Some protein surfaces ask a binder for two opposite things at once. Here a greasy strip along a helix, built around Ile40, Thr43 and Ile47, lies beside a crowd of acids: Glu38, Glu50, Glu51, Glu56 and Glu58. A binder has to cover the oily part while giving the carboxylates polar or positively charged partners, and any acid of its own risks repulsion.

The target was an acyl carrier protein from Actinomycetes, one of the small proteins that ferry growing acyl chains between enzymes. The binder was a nanobody, numbered here sequentially along its chain. Every structure and every outcome below was computed; nothing was measured in the laboratory.

Target sequence: MSTDVATAAETVRRIWTEVLGDAPGNGAGATFFESGGESITATRLVIRIEEELGAEIEVGDIFEEDPTLESLVRLVGARSGGSEVTP

Starting nanobody: EVQLVESGGGLVQPGGSLRLSCAASGRTSSVNYMGWFRQAPGQEREFVALISIRGGYTDYSDSAKGRFTISRDNAKNTVYLQMNSLKPEDTGVYFCAAFTLAGGPQMYWGQGTQVTVSS

This is the structural model for those sequences.
Amino acid sequence: MSTDVATAAETVRRIWTEVLGDAPGNGAGATFFESGGESITATRLVIRIEEELGAEIEVGDIFEEDPTLESLVRLVGARSGGSEVTP
Amino acid sequence: EVQLVESGGGLVQPGGSLRLSCAASGRTSSVNYMGWFRQAPGQEREFVALISIRGGYTDYSDSAKGRFTISRDNAKNTVYLQMNSLKPEDTGVYFCAAFTLAGGPQMYWGQGTQVTVSS
Repeated sequence: MSTDVATAAETVRRIWTEVLGDAPGNGAGATFFESGGESITATRLVIRIEEELGAEIEVGDIFEEDPTLESLVRLVGARSGGSEVTP
Repeated sequence: EVQLVESGGGLVQPGGSLRLSCAASGRTSSVNYMGWFRQAPGQEREFVALISIRGGYTDYSDSAKGRFTISRDNAKNTVYLQMNSLKPEDTGVYFCAAFTLAGGPQMYWGQGTQVTVSS
């Protein structure tokens, strides 16, 4: 799974950038809300992660955690083993 | 091109129930998820509930959990939002949304249906 984790990390980074626009600064650790996130973008983010990776991420996870990109990568990795295989 | 038509909004007393419907038409085969958002005056549009069209995935905002249920009738290309135990803070315009991953815009919106919980 470590190789799959690295692949998942790249996928999450791409999705984050597509949903929120440019990556947070120079990788300075801006959170979802600091990057301009809100309900619509959180929903799009969750949909893309579920669709591409099959991870059990909920919109509520985004609001409760207000993750940085790095912490979202970790959350997705933790949830990937607990859900159905990607459809 | 996906068109969404909401119905079922109205005026209800606190503690009451409403069922919203959203019928999708057009290129519905490209729709992967549907959901509900709401907007109170002076506020941003807020996530309420989400459902996948093929899997068993559903998701709810904290304010909706335990009170609202999203469901789908695949034969009718329709999703529903059953809203129970309504509160004044649930008042707003409820918008249906459809999410696509290919073949055009990522997202489509309905016109919205007003839900008013009397104060």

In the starting model, the binder's Phe37, Met107 and Trp109 covered target Ile40, while Leu50 and Phe99 lay against Thr43 and Ile47. Lys65 formed a salt bridge with Glu58. Each mutant was built on the best design so far, which I will call the parent.

The first mutant combined two changes, Y33H in CDR1 and P105L in CDR3. Tyr33 had rested on target Ile47 and hydrogen-bonded to Glu51; Pro105 had no steady contact. Predicted binding was improved, and both changes were carried forward. His33 stayed on Ile47 but now hydrogen-bonded to Glu50, while Leu105 reached Arg44, Ile47 and Arg48. The added greasy contact from Leu105 may have helped, though the two changes were never separated.

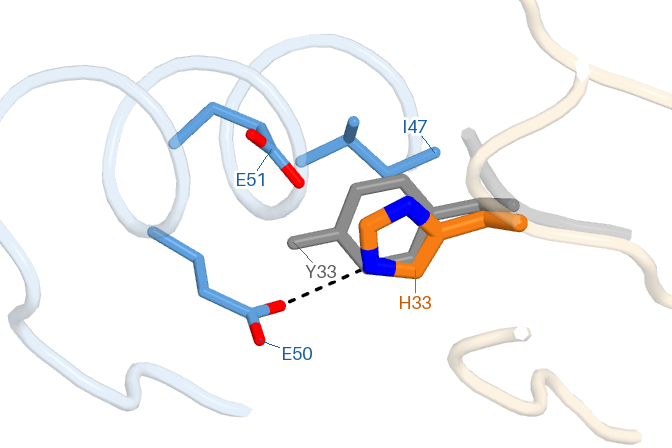
Close-up of Y33H, with the old side chain in gray, the new one in orange, and target residues Ile47, Glu50 and Glu51 in blue. Throughout, dashed lines are the polar contacts of just the one model drawn; a bond that most other predictions lack is treated as absent in the text.

Next came Y57R, alone, in CDR2. Tyr57 had lain against Glu50 and Glu56, with its side chain hydrogen-bonded to the backbone of Ile57. This mutant, too, was predicted to improve binding, so Arg57 joined the parent. It formed a salt bridge with Glu50 and kept its contact with Glu56, and the binder's Asn32 now touched Glu51. A positive charge among acids is the likely reason.

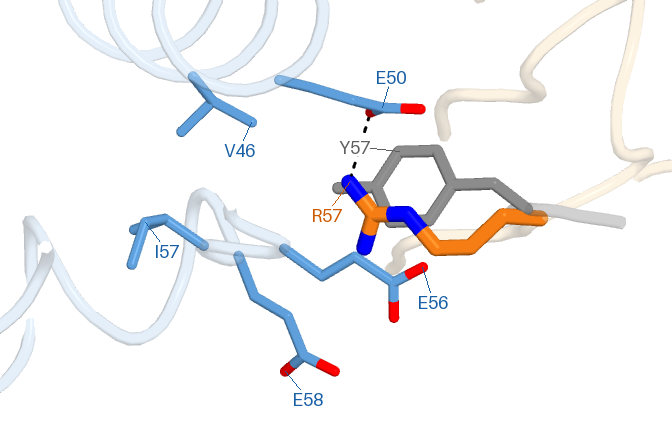
Close-up of Y57R beside target residues Val46, Glu50, Glu56, Ile57 and Glu58.

H33M then tested position 33 by itself. In the parent, His33 touched Ile47 and Glu51 and hydrogen-bonded to Glu50. The change was predicted to impair binding severely, and the parent stood. Met33 still covered Ile47, but both glutamate contacts were gone. Methionine is greasy and probably could not replace the polar half of histidine's job.

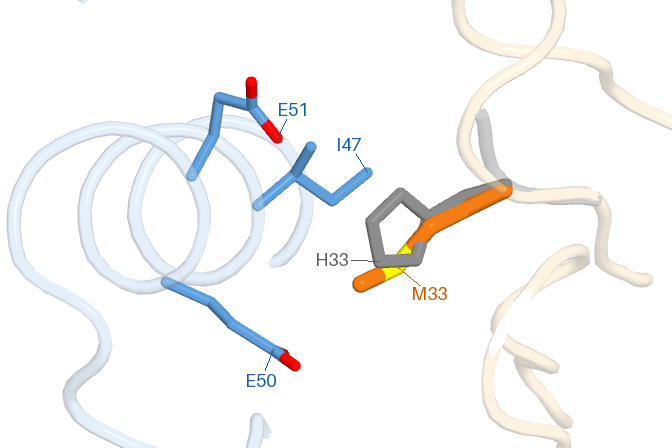
Close-up of H33M, showing target residues Ile47, Glu50 and Glu51.

A fourfold mutant followed: N32T, R57L, D59V and F99L. Asn32 had touched Glu51, Arg57 had paired with Glu50, and Phe99 had covered Thr43 and Ile47. Asp59 had sat against Glu58 and Val59, close to the like charge of Glu58, with its side chain hydrogen-bonded to the backbone of Val59. Predicted binding was greatly reduced, and the parent was kept. The model no longer settled on a reliable placement, so new contacts cannot be read. Losing the charge at 57 may have contributed, but four changes came together.

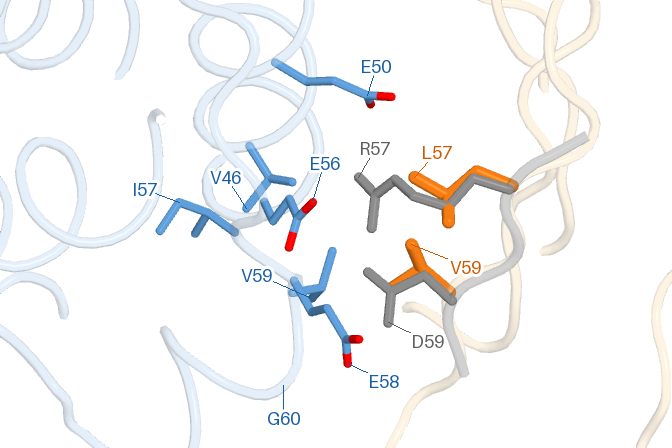
Close-up of D59V and R57L, with target residues Val46, Glu50, Glu56, Ile57, Glu58, Val59 and Gly60.

Another four changes were L50I, D59S, F99T and L105F. Leu50 and Phe99 had both covered Thr43 and Ile47, Leu105 had spanned Arg44, Ile47 and Arg48, and Asp59 had held the Val59 backbone. Here again the predicted loss was large, and nothing was carried forward. Ile50 and Thr99 kept Ile47 but lost Thr43; Ser59 only grazed Glu58 and Val59. Phe105 held all three of its predecessor's contacts. The small, polar threonine was probably a poor substitute for a phenylalanine ring, though its share of the loss is unknown.

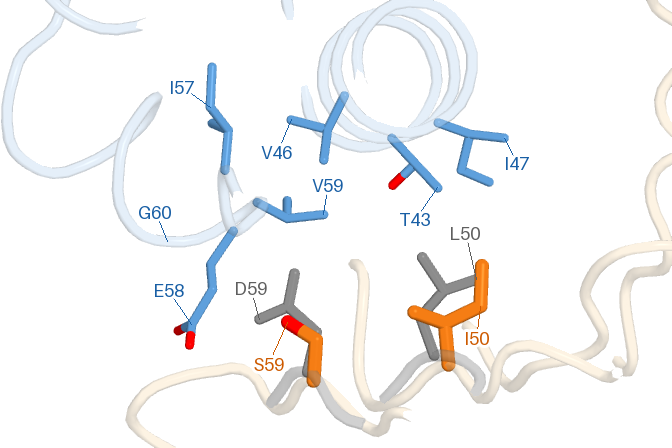
Close-up of D59S and L50I near target residues Thr43, Val46, Ile47, Ile57, Glu58, Val59 and Gly60.

L105V was a gentler test, trimming the side chain that lay across Arg44, Ile47 and Arg48. Predicted binding was reduced, plainly though not drastically, and Leu105 stayed. Val105 touched the same three residues, while His33 lost its contact with Glu51. Valine is smaller and may have filled the space less well, but the contacts alone do not explain the result.

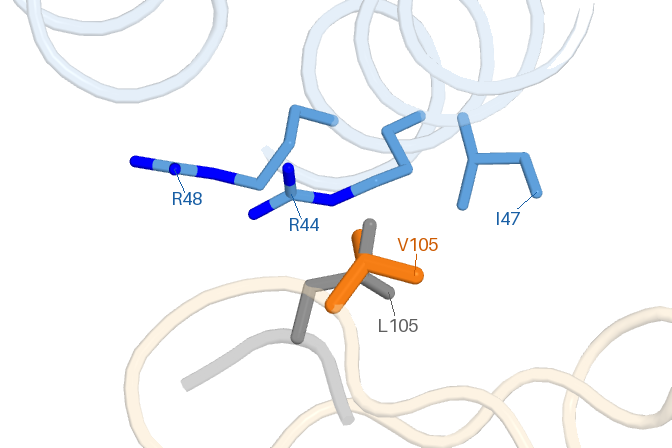
Close-up of L105V against target residues Arg44, Ile47 and Arg48.

The next mutant carried H33R, R57T, F99V and L105I. It altered the histidine at Glu50 and Glu51, the arginine paired with Glu50, and the greasy contacts of Phe99 and Leu105. Binding was predicted to be much weaker, and the parent remained. Arg33 gained a salt bridge with Glu50, yet Thr57 had no steady contact, Val99 lost Thr43, Ile105 lost Arg44, and unchanged Leu50 lost both its contacts. The new charge pair evidently did not make up for whatever else was lost.

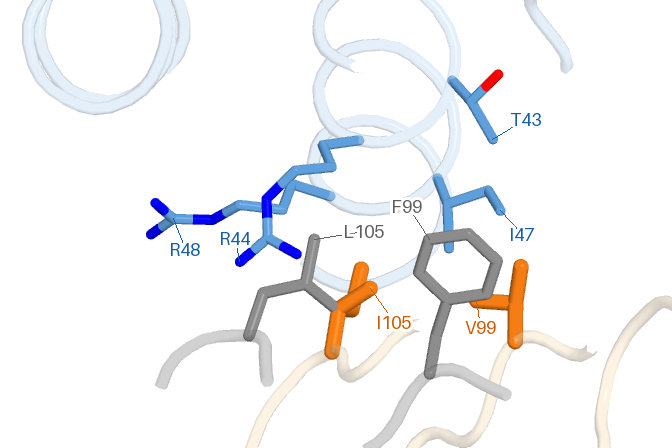
Close-up of L105I and F99V, with target residues Thr43, Arg44, Ile47 and Arg48.

Then came N32D, H33Y, R57M and L101R. Asn32 and Leu101 had each touched Glu51; His33 and Arg57 had engaged the neighboring acids. This mutant was also predicted to impair binding severely, leaving the parent unchanged. Tyr33 kept Ile47 and a hydrogen bond to Glu50, but Met57 made only slight contact, as did Arg101 with Glu51. Asp32 now sat close to Glu51, where two negative charges would be expected to repel.

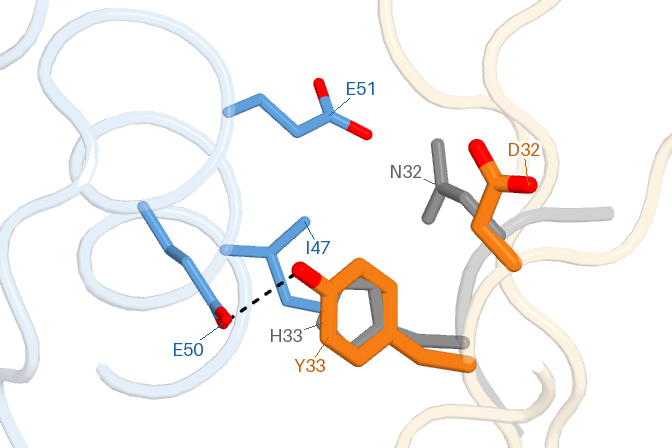
Close-up of H33Y and N32D beside target residues Ile47, Glu50 and Glu51.

R57I and D59I put two greasy side chains where Arg57 had bridged to Glu50 and Asp59 had held the Val59 backbone. Predicted binding fell far below the parent's, and neither change was kept. Ile57 still touched Glu56 and Ile59 touched Glu58, but the salt bridge and hydrogen bond disappeared. Lys65 gained a salt bridge with Glu58, without rescuing the prediction. Isoleucine offers neither charge nor polarity, a likely handicap here.

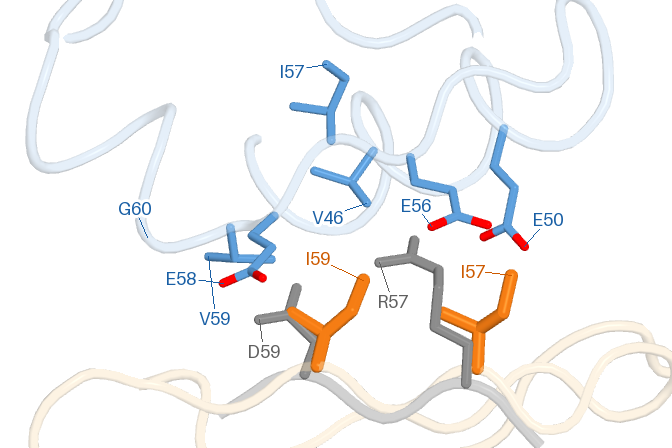
Close-up of D59I and R57I, showing target residues Val46, Glu50, Glu56, Ile57, Glu58, Val59 and Gly60.

F99L isolated the CDR3 phenylalanine that covered Thr43 and Ile47. Binding was predicted to be weaker, again by a plain rather than a large margin, so Phe99 stayed. Leu99 held Ile47 but let go of Thr43, and His33 lost Glu51. The flat aromatic ring probably covered more of the helix than leucine could.

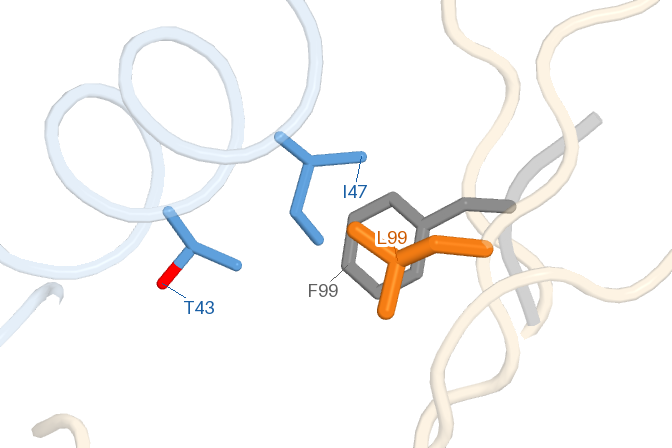
Close-up of F99L over target residues Thr43 and Ile47.

L50I, likewise alone, changed the CDR2 leucine resting on the same two residues. Predicted binding was reduced, and the parent kept Leu50. Ile50 retained Ile47 but not Thr43, and Asp59 lost its contact with Val59. The two side chains are equally greasy, so the difference probably lies in shape: isoleucine branches closer to the backbone.

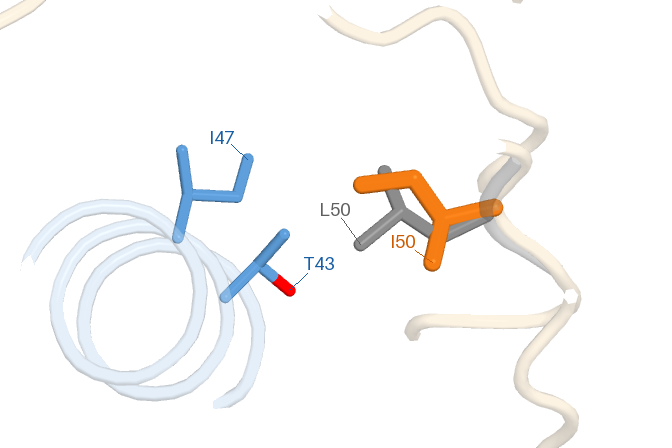
Close-up of L50I, with target residues Thr43 and Ile47.

Four changes came next: S29D, S30L, H33W and G56T. Only His33 had touched the target, through Ile47, Glu50 and Glu51. Predicted binding was improved, and all four entered the parent. Trp33 lay against Ile47 and Glu50 and hydrogen-bonded to Glu51; positions 29, 30 and 56 still made no steady contact. Lys65 regained its salt bridge with Glu58, although Asn32 lost Glu51. Tryptophan's broad ring and polar N–H suit a greasy patch beside acids, but the other three changes cannot be ruled out as contributors.

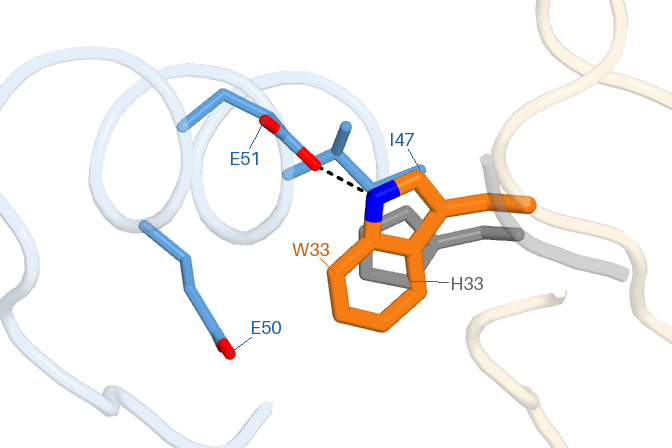
Close-up of H33W among target residues Ile47, Glu50 and Glu51.

On this new parent, R57N and L105R were tried together. Arg57 now touched Glu50 and Glu56, bridged to Glu50 and hydrogen-bonded to the backbone of Ile57; Leu105 covered Arg44, Ile47 and Arg48. Predicted binding was greatly reduced, and the parent held. No dependable placement emerged, so the cause stays open. One plausible problem is Arg105 facing two target arginines.

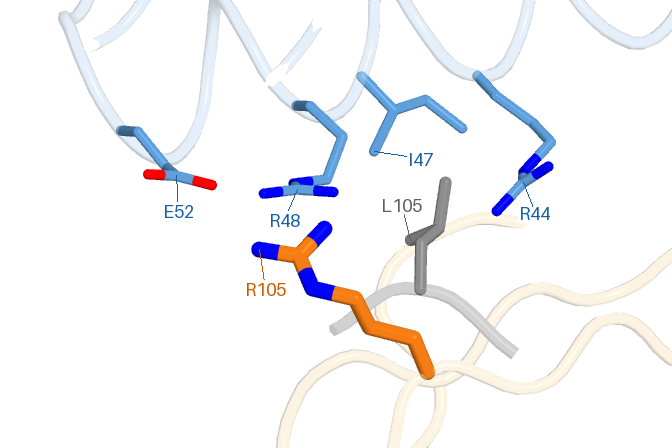
Close-up of L105R laid onto the parent's pose, with target residues Arg44, Ile47, Arg48 and Glu52.

W33M, R57L, D59A and M107F formed the following mutant. It replaced Trp33 and Arg57 at the acids, Asp59 at the Val59 backbone, and Met107, which had rested on Ile40 and Arg44. The prediction was again far worse, and the parent survived intact. The binder had no trustworthy position in the model. Three polar or charged partners had become greasy or small, which may be why, but the changes cannot be ranked.

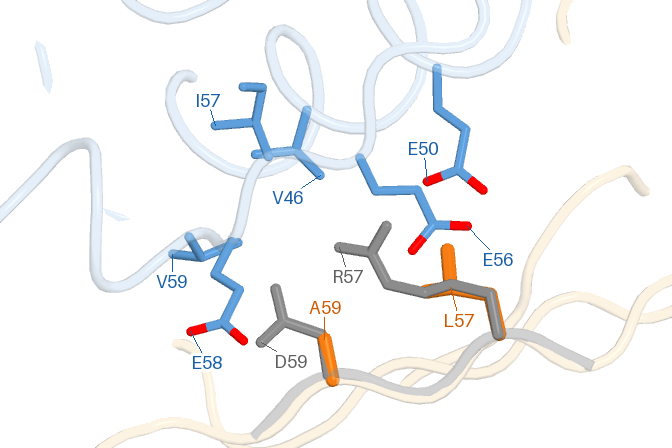
Close-up of R57L and D59A laid onto the parent's pose, near target residues Val46, Glu50, Glu56, Ile57, Glu58 and Val59.

The mutant with L50G, F99I, L101F and L105R struck mostly at the greasy contacts: Leu50 and Phe99 on Thr43 and Ile47, Leu105 on Ile47 and its arginine neighbors, and Leu101 on Glu51. It was predicted to impair binding severely and was dropped. Once more the modelled placement was unreliable. Glycine has no side chain with which to cover the helix, one probable cost among several.

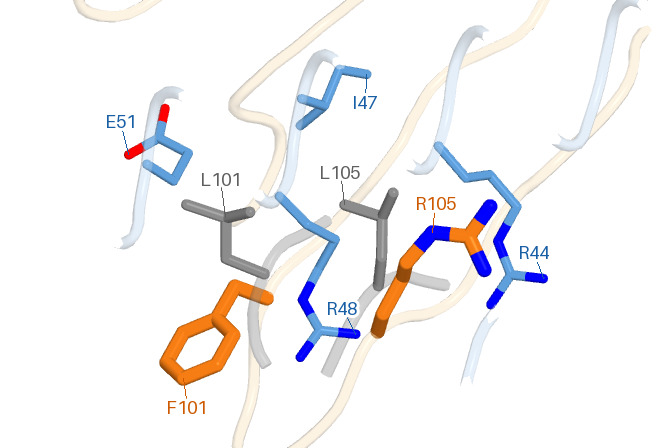
Close-up of L105R and L101F laid onto the parent's pose, with target residues Arg44, Ile47, Arg48 and Glu51.

W33F and F99L came as a pair. Trp33 had touched Ile47 and Glu50 and hydrogen-bonded to Glu51, while Phe99 covered Thr43 and Ile47. A large drop in predicted binding followed, and both originals stayed. Phe33 kept only Ile47, Leu99 merely skimmed its two neighbors, and Arg57 lost Glu56. Phenylalanine has a ring but no hydrogen-bonding group, which may account for the lost link to Glu51.

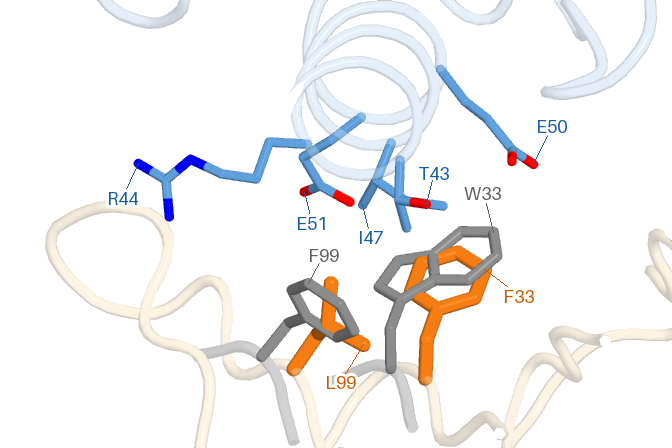
Close-up of W33F and F99L, showing target residues Thr43, Arg44, Ile47, Glu50 and Glu51.

L50I, D59S, F99L and L101S altered Leu50 and Phe99 on the helix, Asp59 beside Glu58 and Val59, and Leu101 on Glu51. Predicted binding was much reduced, and the parent was retained. Ile50 and Leu99 both lost Thr43, Ser59 hydrogen-bonded to Glu58 instead of the Val59 backbone, and Ser101 made no steady contact. Thinner cover over the helix is a reasonable explanation, though not a proven one.

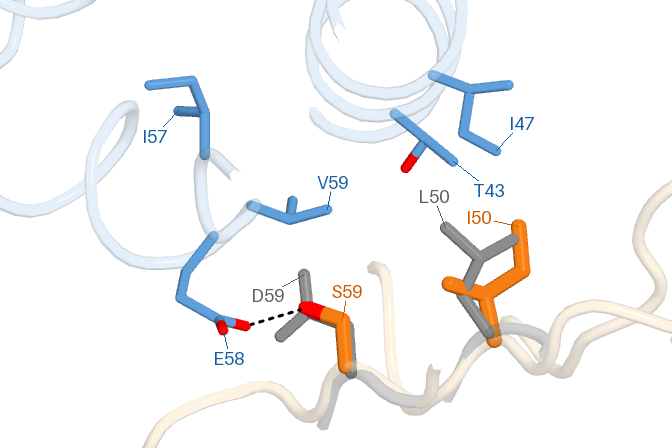
Close-up of D59S and L50I, with target residues Thr43, Ile47, Ile57, Glu58 and Val59.

The overall best was therefore the parent carrying Y57R, P105L, S29D, S30L, G56T and, at position 33, tryptophan in place of the original tyrosine. Its predicted binding was far better than the starting design's, and its modelled interface was confident.

Final nanobody: EVQLVESGGGLVQPGGSLRLSCAASGRTDLVNWMGWFRQAPGQEREFVALISIRGTRTDYSDSAKGRFTISRDNAKNTVYLQMNSLKPEDTGVYFCAAFTLAGGLQMYWGQGTQVTVSS

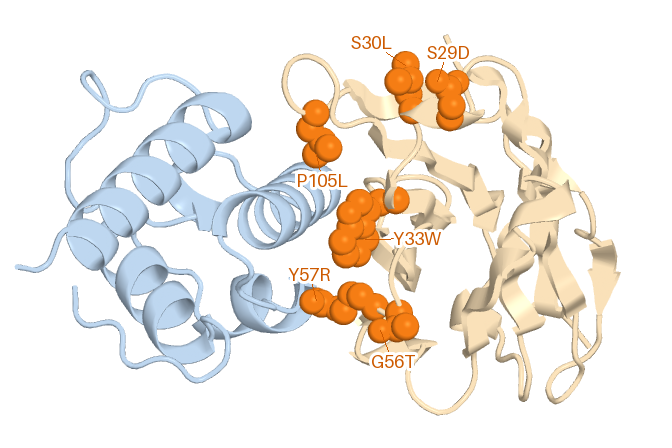
The whole final complex, target in pale blue and binder in pale orange, with side chains that differ from the start shown as orange spheres.

What, then, do the predictions favor against this target? Over Thr43 and Ile47, they favor leucine at 50 and phenylalanine at 99; even the single changes L50I and F99L cost predicted binding. At 105 they favor leucine over valine, while the arginine mutants did badly in company with other changes. Position 33 appears to need a side chain that covers Ile47 and also offers polarity to Glu50 or Glu51. Tryptophan was in the best design, and methionine alone was a poor replacement for histidine.

At 57, arginine suits the acids around Glu50, and every uncharged replacement for it appeared in a mutant that fared much worse, always with other changes. Asp59 looks worth keeping for its hold on the Val59 backbone, despite nearby Glu58, but it was never tested alone. The same caution covers Leu101 and Met107. Phe37 and Trp109, never varied, support the greasy side at Ile40, and Lys65 can answer Glu58. The things to avoid are thinning the greasy cover, leaving the glutamates without polar or positive partners, and, more tentatively, placing new acid beside Glu51 or new positive charge beside Arg44 and Arg48.